Student: An arginine on a target helix sits amid hydrophobic side chains at this site. The target is a Type II methyltransferase, or possibly one domain of it, and the binder is a 66-residue minibinder with three helices.

Target sequence: MSDVKLYNDDCMKVLPSLADGSISLTLTDIPYDEVNRKSGGLRNLDKSHADIITFPLDDFIDEVVRITSGSIYIFCGSVQVSHIRNRLIEHKLSVRHCIWEKTNPSPMNGQHIWLSSIENCVFAKKSSAVFNEHCKSAVWRNAIEHYKDHPTPKPIKLMERLIEASSNVGDTVLDPCMGSGAIGVAAKQCGRNFIGIEMNEEYYKMTEERINSKSESILSFM

Starting design: QTIISLLVFMFDVMDLMMENGLDIGESEKKMFDIYYKTKKNPTDENIEKGKKEIVELFKKALKEKQ

Predicted structure:
């Protein structure tokens, strides 16, 4: 039975309360740009609800490294990749820049620049961390592309894959920037314990409902 | 039923769109517009209407892809 603990608070206030090495896997999606950095990890255009907070990235990484006994996955913007990678290397972790390739990139600005078809993730692991996938590419797309059944892993399905790759059943997964709650949903589906932190009260209530409650059938509306 | 249920539904639909290989960029903005419009007067009727409008965006995207 999976335990879920959710905080509606600033992650920099909650993380110090977590003990050294108490988290098996940290898996999170941090704010990408200045306007959205304070929206709790959401990739949307709702500026009327954004709490703009300077995100202390180095302190955040240091706390996540202290707390996590296993692996760390940080989805981030392209401008953040080098800094996050270098900070994690300073902690002597094994670090890999991983890519989630999207099959349907937004056509935004497609006449003026290459379409943005990727999401970045910095992966790091401590030497003793569980790793259950062997000889697999750091470019995540359809693992069975030769069969063409589905061209892109689903976001929850991608989170499930990463959780299964970097933890065992009953381990604890941390997402300090819950946003939509997809990682918490995936952790529960995989039989892991989950700790989630979300500053935005509305998104906290949403994630609590998504993780703890039965999903409403979308088909009833189709 | 609360406005939070519409927000949950909206994200569930976005997840389903991604499951079907659909780009959500343009639809995401429209879905948030529906959410904030509904939030101004979140009766059960308006929440249900919002959910139906969101599903119509999904149906349209499915049709356009195929």
């Amino acid at each position: 039975m999976s335990d879920v603990k959710l905080y509606n608070d600033d992650c920099m206030k909650v993380l110090p309360s977590l003990a050294d090495g108490s988290i098996s896997l940290t898996l999170t999606d941090i704010p990408y740009d200045e306007v959205n950095r304070k929206s709790g990890g959401l990739r949307n255009l709702d500026k009327s609800h954004a709490d703009i907070i300077t995100f202390p990235l180095d302190d955040f990484i240091d706390e996540v490294v202290r707390i996590t006994s296993g692996s760390i996955y940080i989805f981030c913007g392209s401008v953040q990749v080098s800094h996050i990678r270098n900070r994690l290397i300073e902690h002597k972790l094994s670090v890999r820049h991983c890519i989630w390739e999207k099959t349907n990139p937004s056509p935004m600005n497609g006449q003026h620049i290459w379409l943005s078809s990727i999401e970045n993730c910095v992966f790091a692991k401590k030497s003793s961390a569980v790793f259950n996938e062997h000889c697999k590419s750091a470019v995540w797309r359809n693992a069975i592309e030769h069969y063409k059944d589905h061209p892109t892993p689903k976001p929850i399905k991608l989170m499930e894959r990463l959780i299964e790759a970097s933890s065992n059943v009953g381990d604890t997964v941390l997402d300090p920037c819950m946003g939509s709650g997809a990682i918490g949903v995936a952790a529960k589906q995989c039989g892991r314990n989950f700790i989630g932190i979300e500053m935005n009260e509305e998104y906290y209530k949403m994630t609590e409902e998504r993780i703890n409650s039965k999903s409403e059938s979308i088909l009833s509306f189709m | 039923q609360t406005i939070i249920s519409l927000l949950v539904f909206m994200f569930d639909v976005m997840d389903l769109m991604m499951e079907n290989g659909l780009d959500i960029g343009e639809s995401e903005k429209k879905m948030f517009d529906i959410y904030y419009k509904t939030k101004k007067n979140p009766t059960d009727e308006n929440i249900e209407k919002g959910k139906k409008e969101i599903v119509e965006l999904f149906k349209k995207a499915l049709k356009e892809k195929q």

How does the binder meet that arginine?

Tutor: Binder Asp12 and Asp15, on helix 1, form salt bridges with it, target Arg210. The same helix lies against target Met206 and Ile218, while helix 3 covers target Phe221 and Met222. Every structure and outcome here is computed, and none is measured.

Student: What happens with L7Y and D15V?

Tutor: The variant is strongly disfavored by the calculation. Binder Leu7 rests on target Met206, and Asp15 touches target Ile156 as well as Arg210. The variant cannot be placed reliably, so crowding by tyrosine and loss of the salt bridge are only possible causes. The start remains the working design.

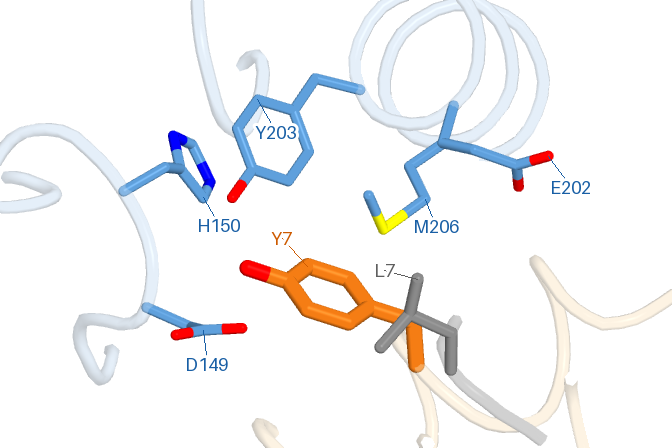
L7Y near target Glu202, Tyr203 and Met206, with the old side chain gray, the new one orange and target residues blue. Here and below, any dashes link polar atoms that lie close in one sampled model; only those that persist from model to model count as bonds in the text.

Student: And F11Y with D15S?

Tutor: This scores below the working design and is dropped. Binder Phe11 nestles among target Leu42, Ser180, Tyr203 and Met206. The pair adds a hydroxyl there and removes a charge facing target Arg210, but with no dependable arrangement, the contacts don't explain the loss.

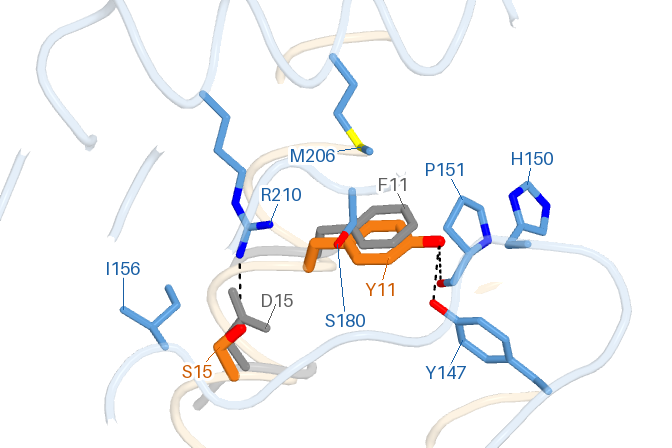
F11Y and D15S with target Pro151, Ile156, Met206 and Arg210.

Student: What about V8A and E28S?

Tutor: The calculation favors them, and this becomes the working design. Binder Ala8 keeps valine's contacts with target Glu209 and Arg210 but releases Met206. On helix 2, Ser28 gives up glutamate's contact with target Asn44, and binder Asp23 loses its hydrogen bond to the backbone of target Ser106. Lost contacts hardly explain a gain, though smaller side chains may let the helices settle differently.

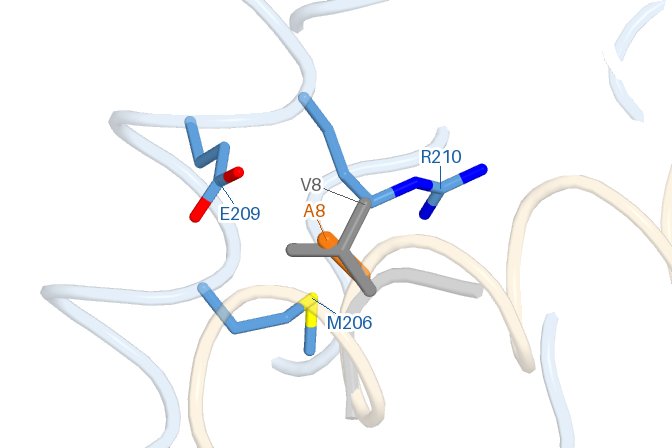
V8A beside target Met206, Glu209 and Arg210.

Student: How do S5I and D15M fare?

Tutor: They are predicted to be very damaging. Binder Ser5 only grazes target Glu209, whereas Asp15 pairs with target Arg210. Methionine cannot supply that polar interaction, which makes it a plausible culprit, although the variant's placement is uncertain and Ile5 may contribute.

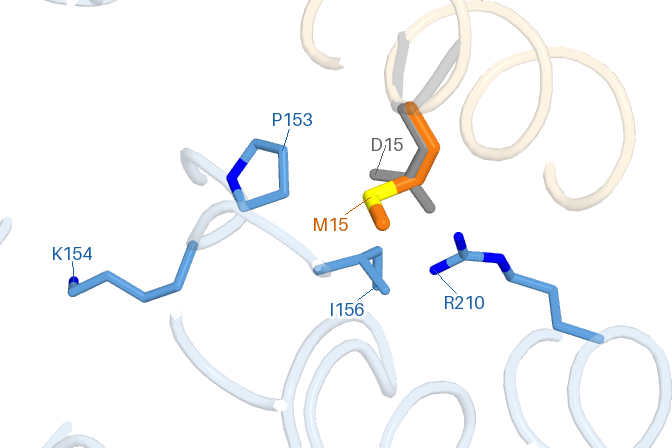
D15M laid onto the earlier pose, near target Lys154, Ile156 and Arg210.

Student: Suppose the substitutions are V13D and K51L.

Tutor: That variant scores far below the working design. Binder Val13 leans on target Ile218, and Lys51, on helix 3, on target Phe221. No clear binding mode emerges. A carboxylate against isoleucine would shed water without gaining a partner, but its effect can't be separated from the leucine's.

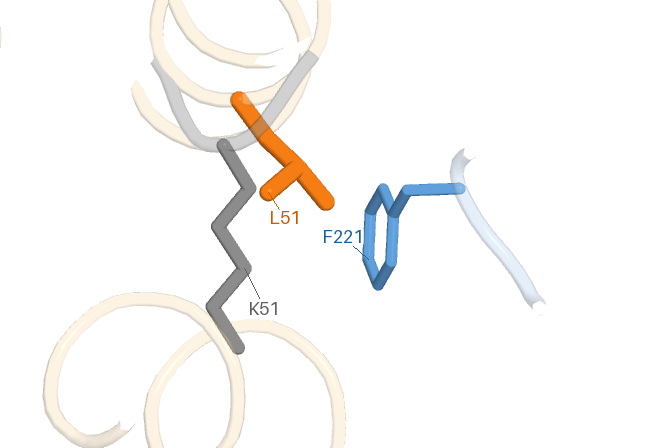
K51L laid onto the earlier pose, beside target Phe221.

Student: What do M18N and I24Y do?

Tutor: They are disfavored. Binder Met18 spans target Ile144, Pro153 and Pro155, while the shorter, polar asparagine reaches only Ile144. Tyr24 meets target Ile144 and Thr152, where Ile24 has no lasting contact, and binder Met14 and Lys29 pick up target Pro153 and Tyr147, respectively. Perhaps these additions don't repay the loss of methionine's fit over the prolines.

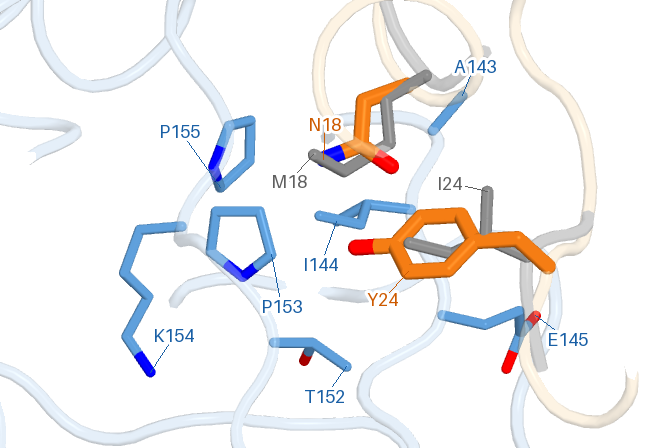
M18N and I24Y with target Ile144, Thr152, Pro153 and Pro155.

Student: And I24E with F32Y?

Tutor: These are predicted to weaken binding greatly. On helix 2, binder Ile24 has no regular partner, and Phe32 just brushes target Pro151 and Tyr203. Both become more polar, and the binder loses its defined position. Such sparse contacts leave the cause unclear.

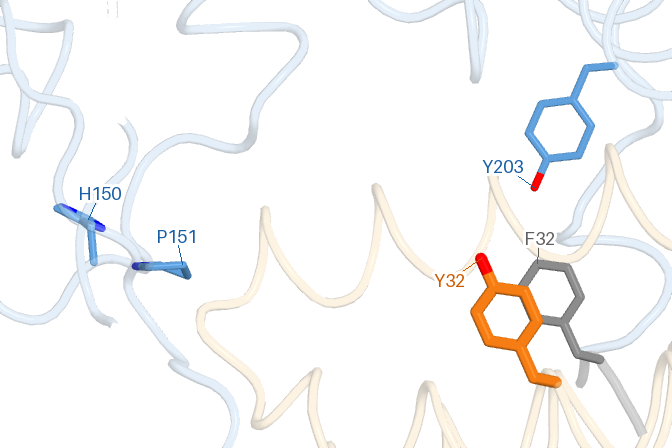
F32Y near target His150, Pro151 and Tyr203.

Student: How about L7K and D23N?

Tutor: The calculation strongly disfavors them and finds no convincing fit. Binder Leu7 lies against target Glu202 and Met206, while the binder's loop residue Asp23 now has no stable contact. Lysine could in principle pair with the glutamate, but it probably covers the methionine poorly.

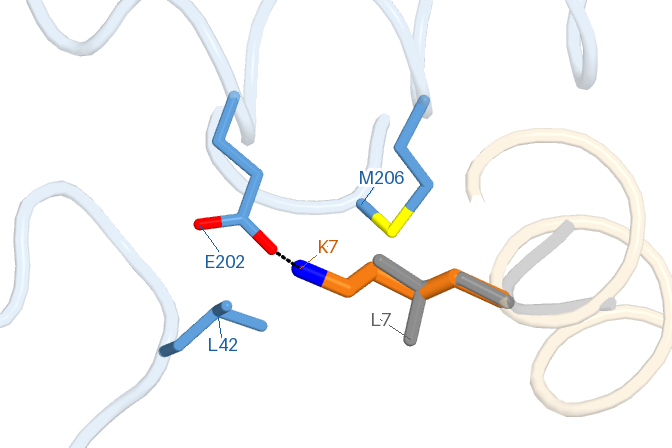
L7K among target Leu42, Glu202 and Met206.

Student: What follows from A8V and F32L?

Tutor: The variant scores below the working design. Binder Val8 regains target Met206, and Leu32 moves to target Leu45 and Asp46. Binder Phe11 and Met14 also reach Leu45, while Leu7 loses target Glu202 and Phe11 loses target Tyr203. This suggests a less suitable seating, which either substitution could cause. Ala8 and Phe32 stay.

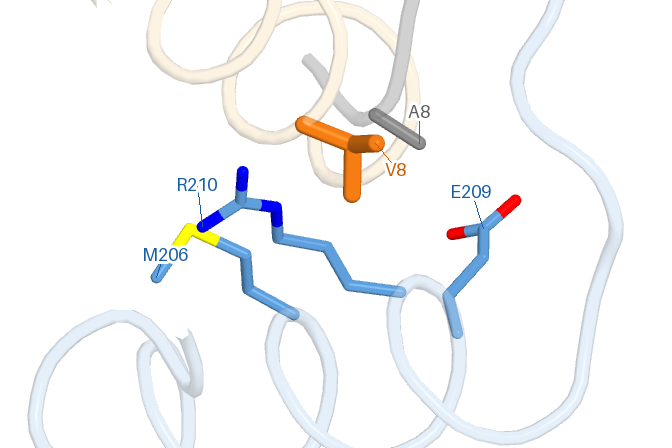
A8V beside target Met206, Glu209 and Arg210.

Student: What of S28L with F58W?

Tutor: The pair is predicted to be highly damaging. Binder Ser28 has no consistent partner, and Phe58, on helix 3, rests on target Met222. Tryptophan may be too bulky there, but the modelled complex is too uncertain to tell.

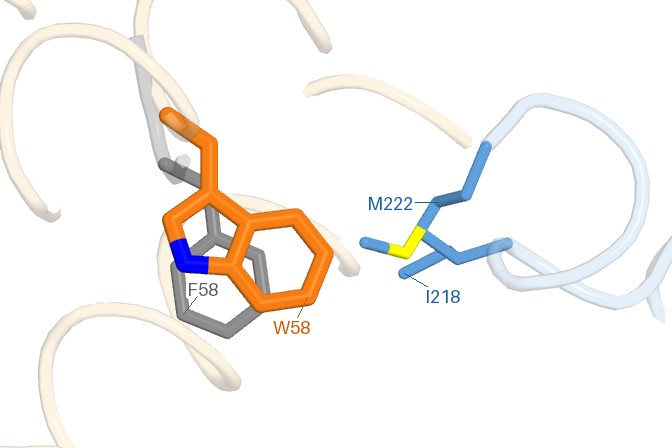
F58W near target Ile218 and Met222.

Student: What about F11Y and D15S on the present working design?

Tutor: Here they are strongly favored, and both are carried forward. Binder Tyr11 hydrogen-bonds to the backbone of target Pro151, giving up Tyr203 but still touching Pro153, Ser180, Met206 and Arg210. Binder Ser15 stays against target Ile156 and trades the salt bridge for hydrogen bonds to target Arg210 and the Lys154 backbone. The binder shifts, bringing its Met14, Met18 and Glu19 against target Pro153, Lys154 and Pro155, respectively.

Hydroxyls seem to suit this loop's available backbone groups. Yet the same pair is disfavored in the starting design, so the benefit apparently depends on Ala8, Ser28 or both, perhaps because they permit the shift.

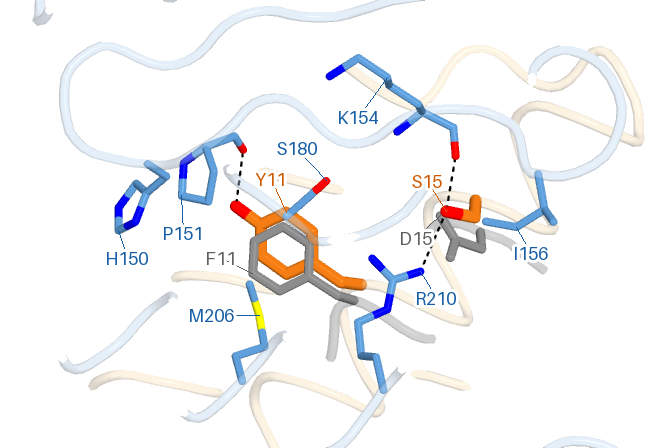
F11Y and D15S with target Pro151, Lys154, Ile156 and Arg210.

Student: And E19D with E56D?

Tutor: They are predicted to be advantageous and join the working design. Like the glutamate, binder Asp19 touches target Pro155, Ile156 and Lys157 and hydrogen-bonds to the backbone of the latter two. Binder position 56 makes no persistent contact either way. A shorter side chain may hold the same bonds at less cost in flexibility, but unchanged contacts can't establish which substitution helps.

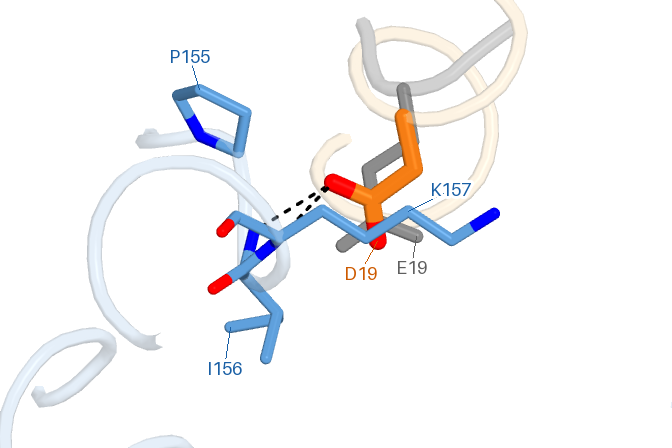
E19D beside target Pro155, Ile156 and Lys157.

Student: How do F32R and K59P compare?

Tutor: They score far below the working design, with no trustworthy placement. Binder Phe32 now sits against target Tyr147 and His150, and Lys59 touches target Met222 and bonds to its backbone. Arginine puts a charge into an aromatic contact, while proline removes the long side chain and may distort helix 3. Either could be costly.

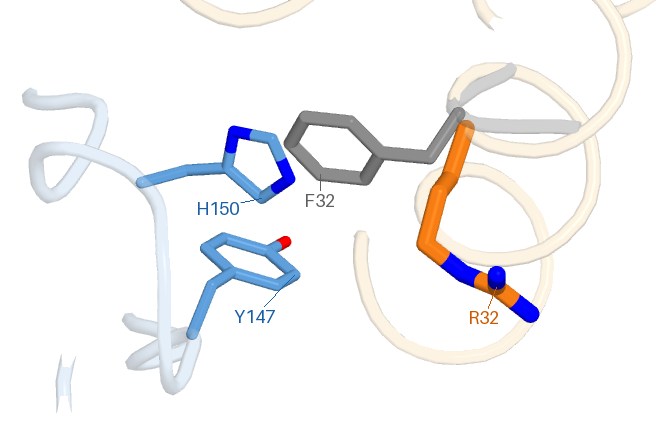
F32R laid onto the earlier pose, near target Tyr147 and His150.

Student: What happens with F9K and E48S?

Tutor: Binding is predicted to weaken sharply. Binder Phe9 covers target Ile218 and Phe221, and Glu48 touches Phe221 close to the like-charged target Glu216. Serine might ease that repulsion, but lysine on a hydrophobic patch plausibly costs more. No settled structure confirms this.

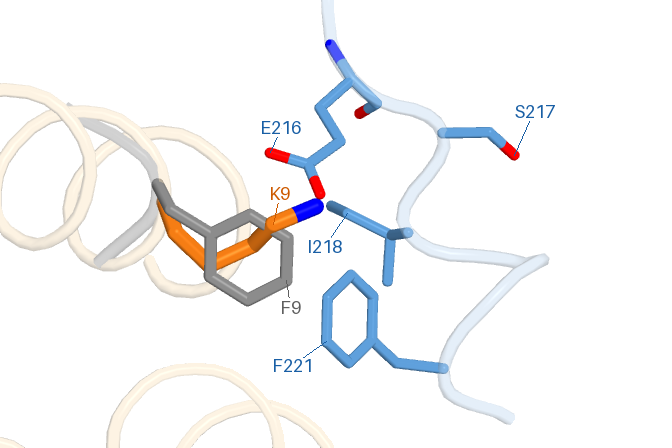
F9K laid onto the earlier pose, near target Glu216, Ile218 and Phe221.

Student: And Y35N with K39R?

Tutor: This variant is heavily disfavored. Binder Tyr35 hydrogen-bonds to target Glu202, and Lys39 forms a salt bridge with it. Asparagine may fall short, and arginine keeps the charge but changes its shape. Their new contacts cannot be assigned reliably.

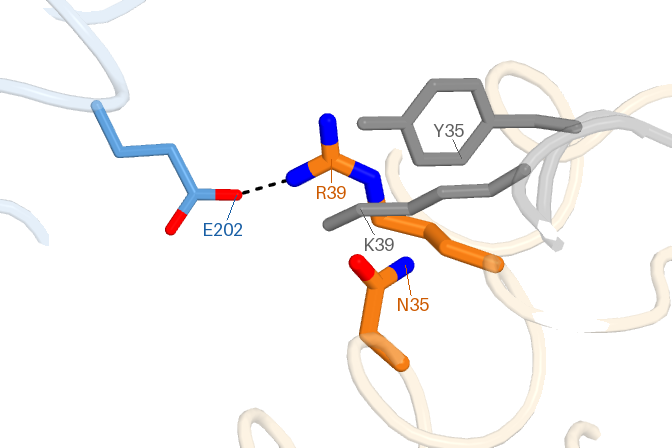
Y35N and K39R beside target Glu202.

Student: What do D12E and F32K give?

Tutor: A large predicted loss, with the binder's position left undefined. Glutamate lengthens the side chain through which binder Asp12 pairs with target Arg210, and lysine removes the Phe32 ring from target Tyr147 and His150. Spacing, aromatic contact or both may matter.

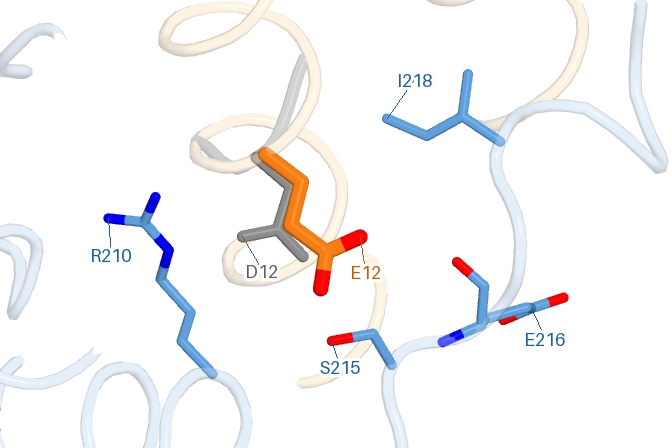
D12E laid onto the earlier pose, near target Arg210, Glu216 and Ile218.

Student: How about S15A and K39Y?

Tutor: The calculation strongly disfavors these. Alanine lacks the hydroxyl that binder Ser15 offers to target Lys154 and Arg210, and tyrosine lacks the charge that Lys39 offers to target Glu202. Losing those polar links is a reasonable explanation, though no firm pose supports it.

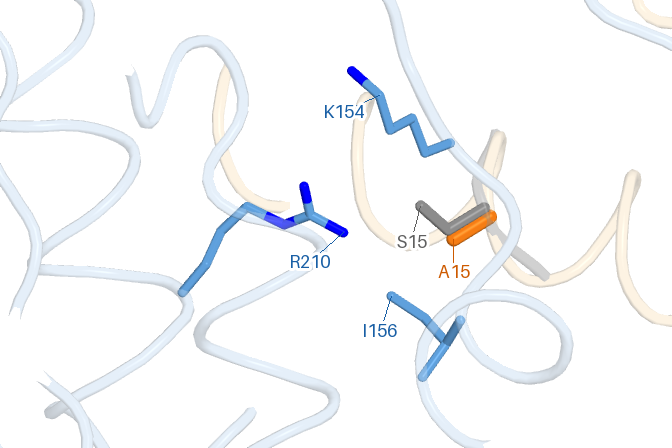
S15A laid onto the earlier pose, near target Lys154, Ile156 and Arg210.

Student: And Y35H with F58W?

Tutor: They are predicted to be severely damaging, and the fit is again unresolved. Histidine may not reach target Glu202 as binder Tyr35 does, and tryptophan may crowd the spot where Phe58 meets target Met222. Both variants with Trp58 fare badly, but neither isolates it.

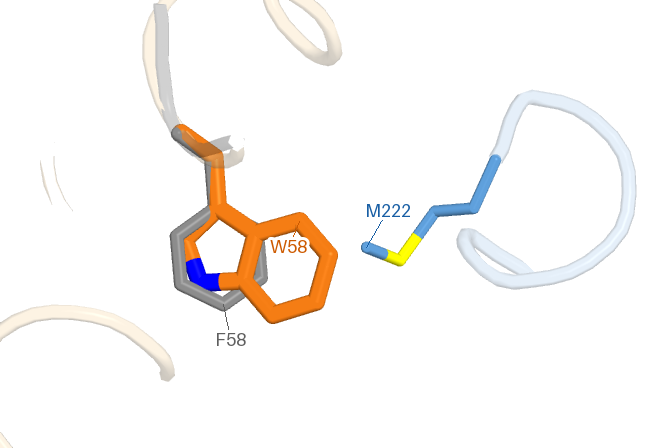
F58W laid onto the earlier pose, beside target Met222.

Student: Which design is best overall?

Tutor: The one carrying V8A, F11Y, D15S, E19D, E28S and E56D. It scores far above the start, and its interface is predicted with confidence.

Final design: QTIISLLAFMYDVMSLMMDNGLDIGESSKKMFDIYYKTKKNPTDENIEKGKKEIVDLFKKALKEKQ

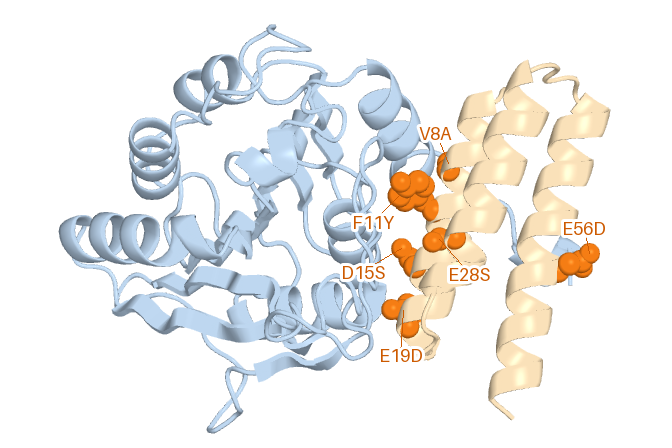
The final complex, target pale blue and binder pale orange, with side chains that differ from the start as orange spheres.

Student: So what does this target want from a binder?

Tutor: The predictions favor a helix 1 that bonds to the target's loop backbone through Tyr11, Ser15 and Asp19, with Asp12 and Ser15 engaging target Arg210. The hydroxyl pair is favored with small residues at binder positions 8 and 28. Around this polar center, they favor hydrophobic cover: binder Leu7 on target Met206, Phe9 and Val13 on target Ile218, Met18 on the loop's prolines, and Phe58 on target Met222. Helix 2 adds an aromatic Phe32 against target Tyr147 and His150, with Tyr35 and Lys39 reaching target Glu202.

Because substitutions come in pairs, single positions are judged by inference. Still, the predictions argue against charges at the hydrophobic contacts, nonpolar residues at binder position 15, shorter side chains at 35, tryptophan at 58 and proline at 59.